Client: The target is a transcriptional regulator protein from Methanohalophilus, possibly a single domain of it: MRRGKLEIMIDILKVVQRTEATKTSIVYKANLNFNRADNYLEALIDQGLIAKASNRYIITNLGAGYLQKMSDVREVLEAPTC

The starting minibinder is: SKKKKIKKFKKLKKKLEKFVKEYATPKINKKYDKVIKKLEKYPDSERYIRLLKYLVSVLEKEPSVQNLNQAIFTLSVVLDQ

A model of the two together, with the target as the first chain:
């Protein structure tokens, strides 16, 4: 079953939270399509959740806080809709 | 019931609109317009109502441009499949 966009962004945030990561490392560890990785990374940068420094990505304080909230969001979405 | 869900959705939407009117930048407002049109297609979706309730509760506890931006971003991501 294919991951949703939210799950992909959570996986990226988890990778970058553990360590500074290159795009290649993020693609590998988060199981991304390399051609689509830029779209996810650009969206996360635009939101201020990660930052790019040279060829590496780092999580921001805002990103760490957002990742914490994502367990709540996932939980409310995964409950039965009916 | 579906009728109760739609009433709850409309109430939560009005609350979110109040935060948008007070805190949205032009960029956030444009994103909200796109998101809300998609969300309105599912006014009886229990999972979207739960999500909207959660996001509104975060804004009620700590209203800010940043928290509004994150709420709208989260809705955008969830609705974009």
């Amino acid at each position: 079953m294919r991951r949703g966009k939210l799950e992909i962004m959570i996986d990226i945030l988890k990778v970058v939270q553990r360590t500074e990561a290159t795009k290649t490392s993020i693609v590998y560890k988060a199981n991304l399509n390399f051609n689509r990785a830029d779209n996810y990374l650009e969206a996360l940068i635009d939101q201020g959740l990660i930052a790019k420094a040279s060829n590496r990505y780092i999580i921001t304080n805002l990103g760490a806080g957002y990742l914490q909230k994502m367990s709540d969001v996932r939980e409310v979405l995964e409950a039965p809709t009916c | 019931s579906k009728k109760k869900k739609i009433k709850k959705f409309k109430k939560l939407k009005k609350k979110l609109e109040k935060f948008v009117k007070e805190y949205a930048t032009p960029k956030i407002n444009k994103k909200y317009d796109k998101v809300i049109k998609k969300l309105e297609k599912y006014p009886d979706s229990e999972r979207y109502i739960r999500l909207l309730k959660y996001l509104v509760s975060v804004l009620e506890k700590e209203p800010s441009v940043q928290n509004l931006n994150q709420a709208i971003f989260t809705l955008s991501v969830v609705l974009d499949q």

Consultant: Every structure and effect described here comes from computation, not measurement.

Client: What does the first candidate do, with K to E at position 4 and Q to D at position 81?

Consultant: The binder's K4 has no lasting target contact, and its Q81 grazes target G4 and K5. The pair is predicted to be neutral, so the baseline stands. E4 stays off the interface, while D81 rests on G4 and hydrogen-bonds to the K5 backbone, to no apparent advantage.

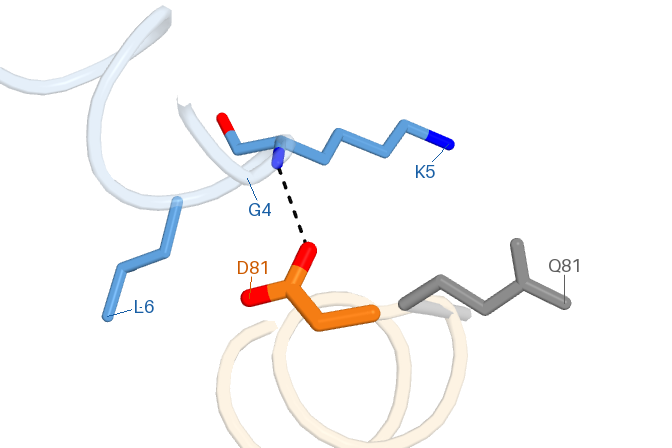
Q to D at position 81 near target G4, K5 and L6, with the old side chain gray, the new one orange and target residues blue. These views use one predicted model apiece and draw its polar contacts as dashes; the discussion ignores those that don't recur across predictions.

Client: What about K to V at position 27?

Consultant: K27 forms a salt bridge with target D46. Replacing it is expected to make little difference. Valine loses that contact, but binder K31 pairs with D46 instead, which may compensate.

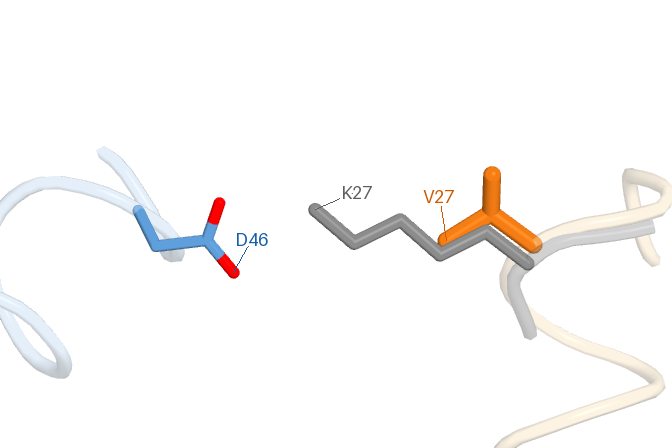
K to V at position 27, with target D46.

Client: And L to A at position 51?

Consultant: L51, in the binder's third helix, lies against target V73 and L77. By the model, this candidate is about as likely to bind. Alanine only brushes L77, though binder R50 now leans on target V76, perhaps offsetting the loss.

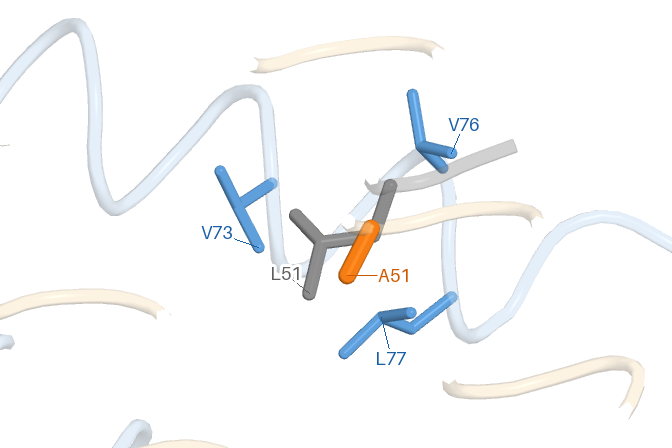
L to A at position 51, with target V73, V76 and L77.

Client: How does F to M at position 73 fare?

Consultant: F73, in the binder's fourth helix, nestles against target M9, Q47 and Y66. The substitution is expected to hurt, and is dropped. Methionine keeps Q47 and Y66 but misses M9; a flexible chain probably fills this space less well than a flat ring.

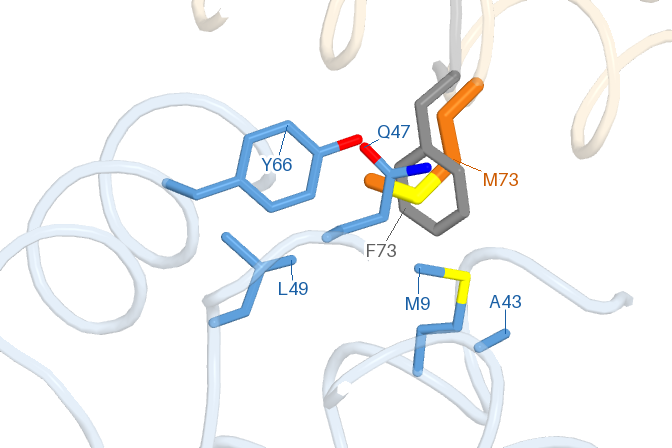
F to M at position 73, with target M9, A43, Q47, L49 and Y66.

Client: What happens with Y to H at position 54?

Consultant: Y54 hydrogen-bonds to target D72 and sits against D72 and V73. Histidine is predicted to be beneficial and enters the baseline. It contacts target M70 and hydrogen-bonds to the K69 backbone, while binder T74 and V78 shift onto target L6. The smaller ring may let the helices settle differently.

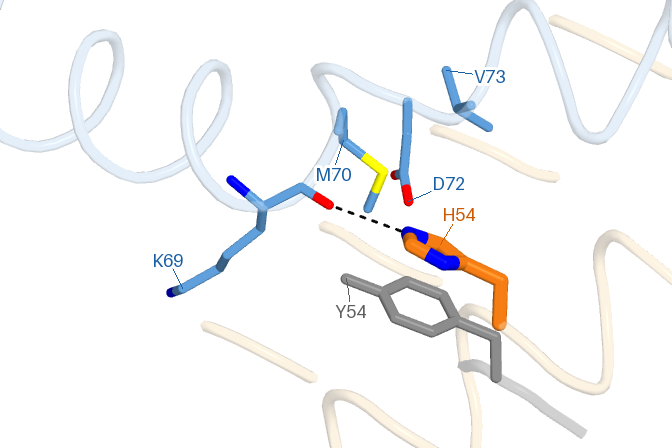
Y to H at position 54, with target K69, M70, D72 and V73.

Client: What of F to Q at position 73?

Consultant: The phenylalanine still touches target M9, Q47 and Y66. With glutamine, the binder is far less likely to bind, by the model. Q73 hardly reaches Q47 and Y66, and binder H54 and N69 lose hydrogen bonds to the target. Alongside the methionine result, this suggests the site needs a broad nonpolar surface.

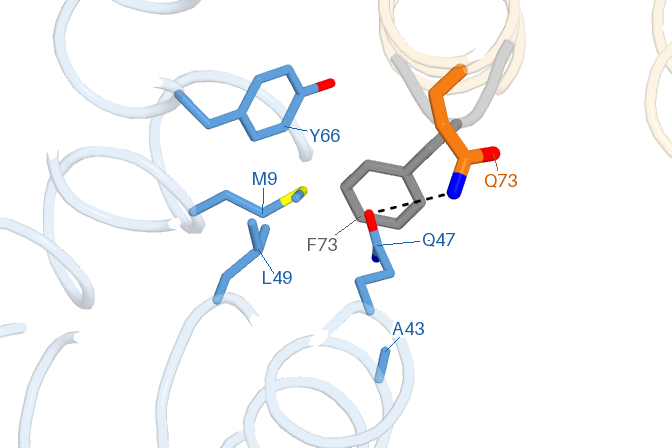
F to Q at position 73, with target M9, A43, Q47, L49 and Y66.

Client: And N to S at position 67?

Consultant: N67 hydrogen-bonds to target K69. The predicted effect is neutral, leaving the baseline as it is. The shorter serine only skims K69, so that bond seems dispensable.

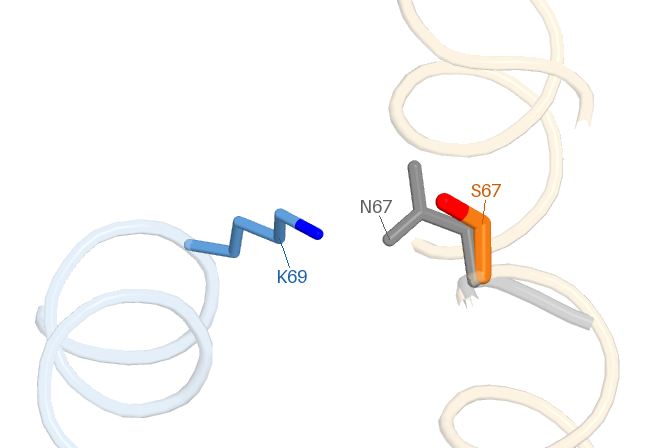
N to S at position 67, with target K69.

Client: What does L to A at position 51 do with H54 in place?

Consultant: Here L51 rests on target L77. This time the substitution is predicted to be deleterious, so leucine stays. Alanine again just brushes L77, and binder R50 again leans on target V76. The contacts don't explain the difference, though leucine may matter more in this arrangement.

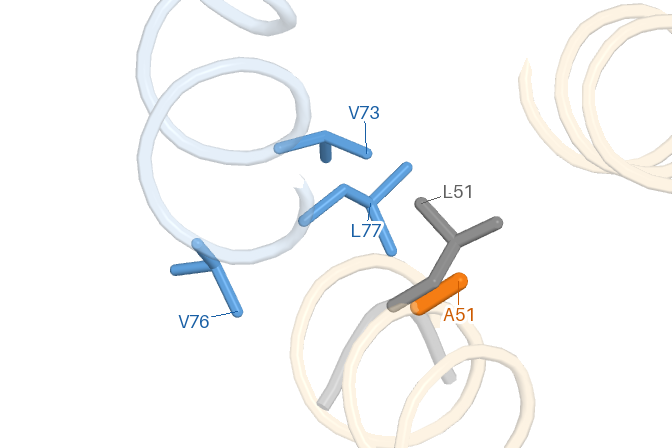
L to A at position 51, with target V73, V76 and L77.

Client: How about Q to E at position 66 with V to L at position 77?

Consultant: Binder Q66 touches target L62, and binder V77 meets target K5, L6 and M9. Together they are expected neither to help nor to hurt, and neither is kept. Both new residues retain those partners, but binder N69 loses its hydrogen bond to target Q47. Opposing effects could be hidden in the pair.

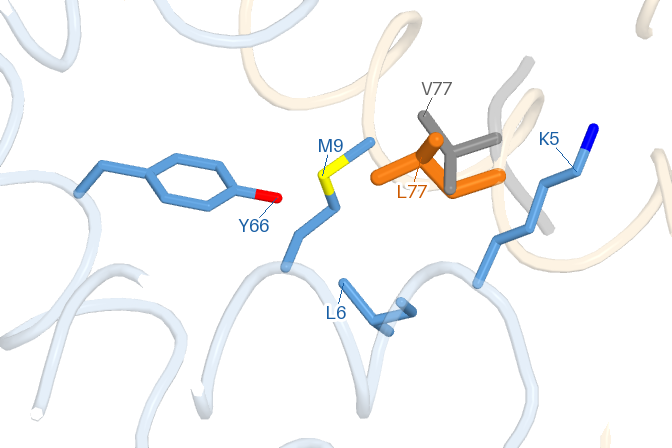
V to L at position 77, with target K5, L6, M9 and Y66.

Client: What about Q to F at position 70?

Consultant: Q70 lies against target Y66. This candidate is more likely to bind, by the model, and becomes the baseline. F70 spreads across target Y66, K69, M70 and V73, and its backbone hydrogen-bonds to Y66. The ring probably covers a largely nonpolar patch that glutamine leaves underused.

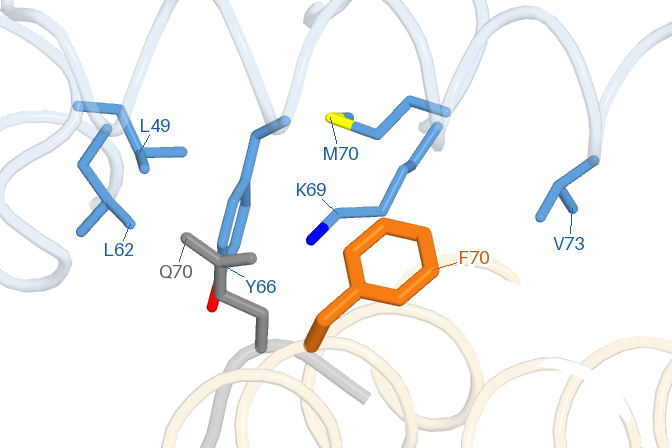
Q to F at position 70, with target L49, L62, Y66, K69, M70 and V73.

Client: And T to N at position 74 with V to P at position 78?

Consultant: Binder T74 touches target V73, and binder V78 touches target L77. The pair is expected to hurt badly and is discarded. Those contacts persist, but binder H54 leaves target V73 and binder N69 loses its bond to target Q47. Proline may distort the helix, and asparagine is polar for this surface, but their effects cannot be separated.

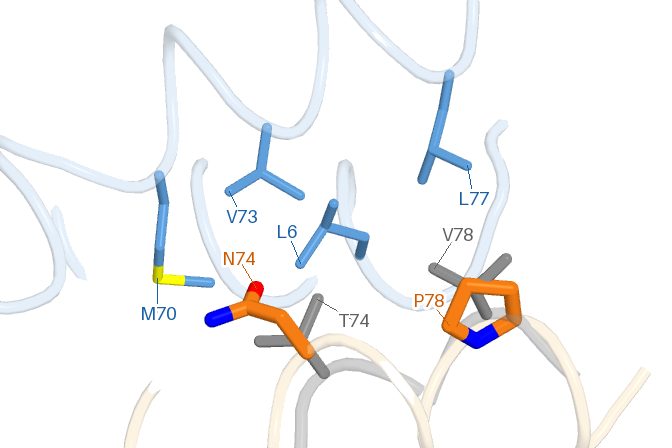
T to N at position 74 and V to P at position 78, with target L6, M70, V73 and L77.

Client: What comes of A to V at position 71 with Q to E at position 81?

Consultant: A71 makes no consistent target contact, and Q81 rests on target G4. The prediction is neutral, so the baseline holds. V71 stays clear of the target and E81 keeps G4, leaving the interface much the same.

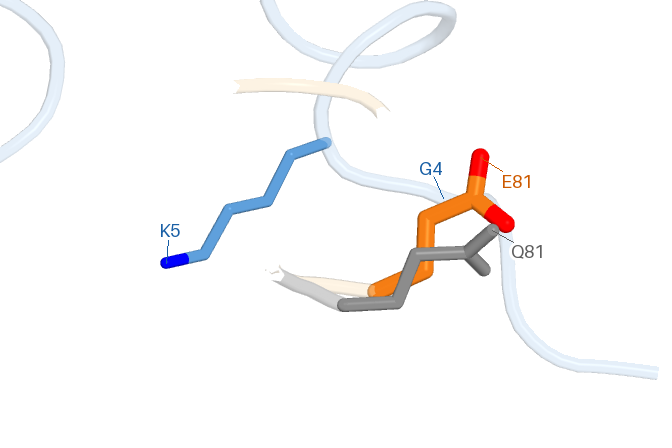
Q to E at position 81, with target G4 and K5.

Client: What about V to L at position 77 with Q to D at position 81?

Consultant: V77 contacts target K5, L6 and M9, and Q81 contacts target G4. This combination is expected to help, and both substitutions join the baseline. Leucine keeps the same partners, while D81 adds a hydrogen bond to the K5 backbone; binder F73 loses target M9. Fuller packing and a secured tail may contribute, but neither earns individual credit, as each appeared earlier in a pair predicted to be neutral.

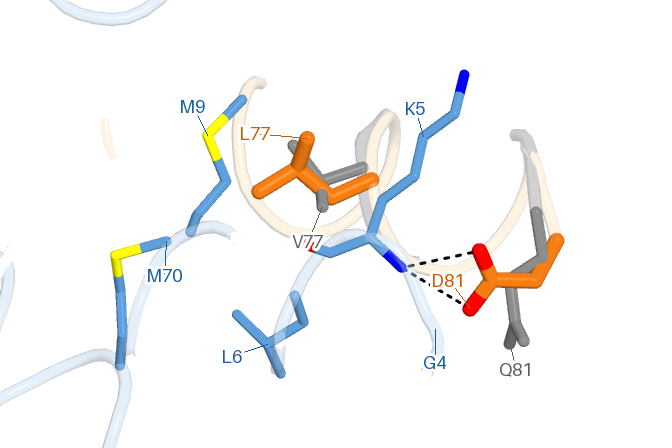
V to L at position 77 and Q to D at position 81, with target G4, K5, L6, M9 and M70.

Client: And Q to S at position 66?

Consultant: Binder Q66 touches target L62, and its backbone hydrogen-bonds to target Y66. Serine leaves the binder about as likely to bind, by the model, and is not adopted. It gives up L62 but keeps the backbone bond, which needs no particular side chain.

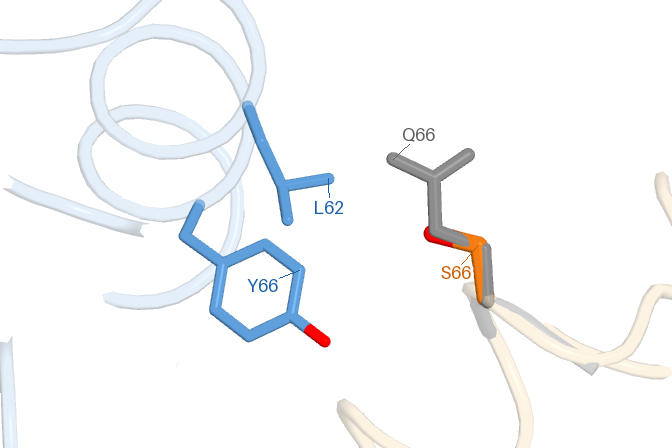
Q to S at position 66, with target L62 and Y66.

Client: How do T to I at position 74 and V to M at position 78 fare?

Consultant: T74 sits on target V73, and V78 now sits on target L6. The pair is predicted to be deleterious and is set aside. I74 keeps V73, M78 reaches target L6 and L77, and binder F73 gains target M9, L49 and M70. These added contacts don't explain the result; crowding is one possibility.

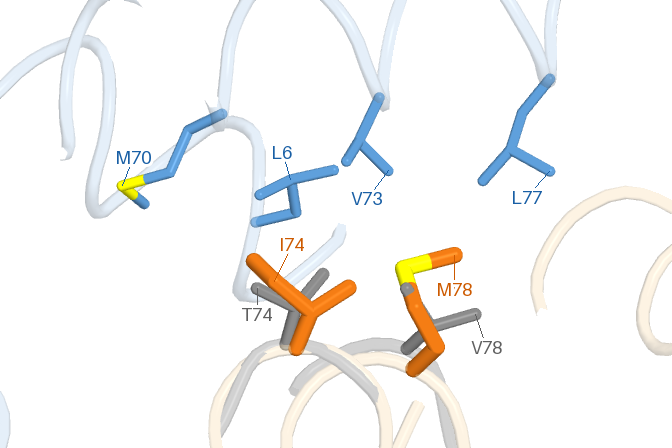
T to I at position 74 and V to M at position 78, with target L6, M70, V73 and L77.

Client: What about D to M at position 81?

Consultant: D81 rests on target G4 and hydrogen-bonds to the K5 backbone. No real change is expected, so aspartate remains. M81 bonds to K5 through its own backbone, and binder D80 trades its K5 salt bridge for a bond to that residue's backbone. The tail seems adaptable.

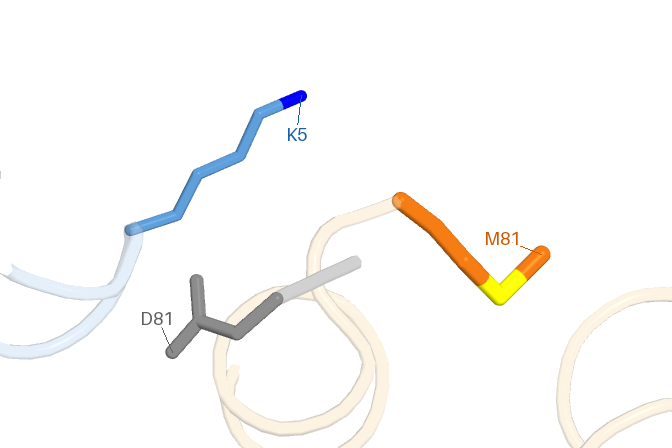
D to M at position 81 near target K5, with the old binder laid onto the new pose.

Client: And F to W at position 70?

Consultant: F70 covers target Y66, K69, M70 and V73. Tryptophan makes the binder less likely to bind, by the model, and is not kept. It loses M70 while retaining the others, suggesting that the larger ring fits less snugly.

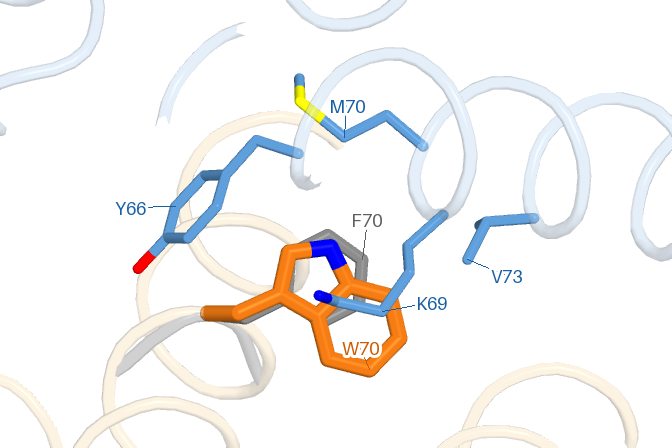
F to W at position 70, with target Y66, K69, M70 and V73.

Client: Which design is best overall?

Consultant: The one carrying Y to H at position 54, Q to F at position 70, V to L at position 77 and Q to D at position 81. By the model, it is far more likely to bind than the starting design, and its interface is predicted with confidence.

Its sequence is: SKKKKIKKFKKLKKKLEKFVKEYATPKINKKYDKVIKKLEKYPDSERYIRLLKHLVSVLEKEPSVQNLNFAIFTLSLVLDD

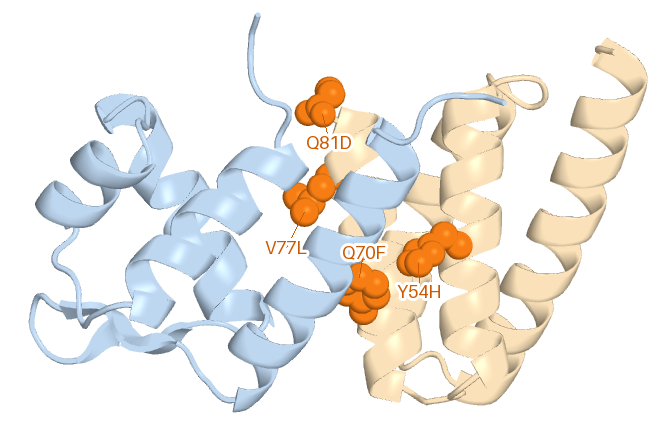
The final complex, with the target pale blue, the binder pale orange and side chains that differ from the start as orange spheres.

Client: So what does this target want from a binder?

Consultant: The predictions favor a helix presenting well-fitted nonpolar side chains. They prefer phenylalanine at binder position 70, over target Y66, K69, M70 and V73, and at position 73, against target Q47 and Y66. On the neighboring helix they favor histidine at 54, finally beside target V73 and V76, together with leucine at 51 against target L77. Leucine at 77, facing target K5, L6 and M9, is favored in combination with aspartate at 81.

Binder positions 27, 66, 67 and 81 appear tolerant of the substitutions tried. The predictions argue against methionine and especially glutamine at 73, tryptophan at 70, and alanine at 51 once H54 is present. At 74 and 78 they favor keeping threonine and valine over isoleucine with methionine or, above all, asparagine with proline.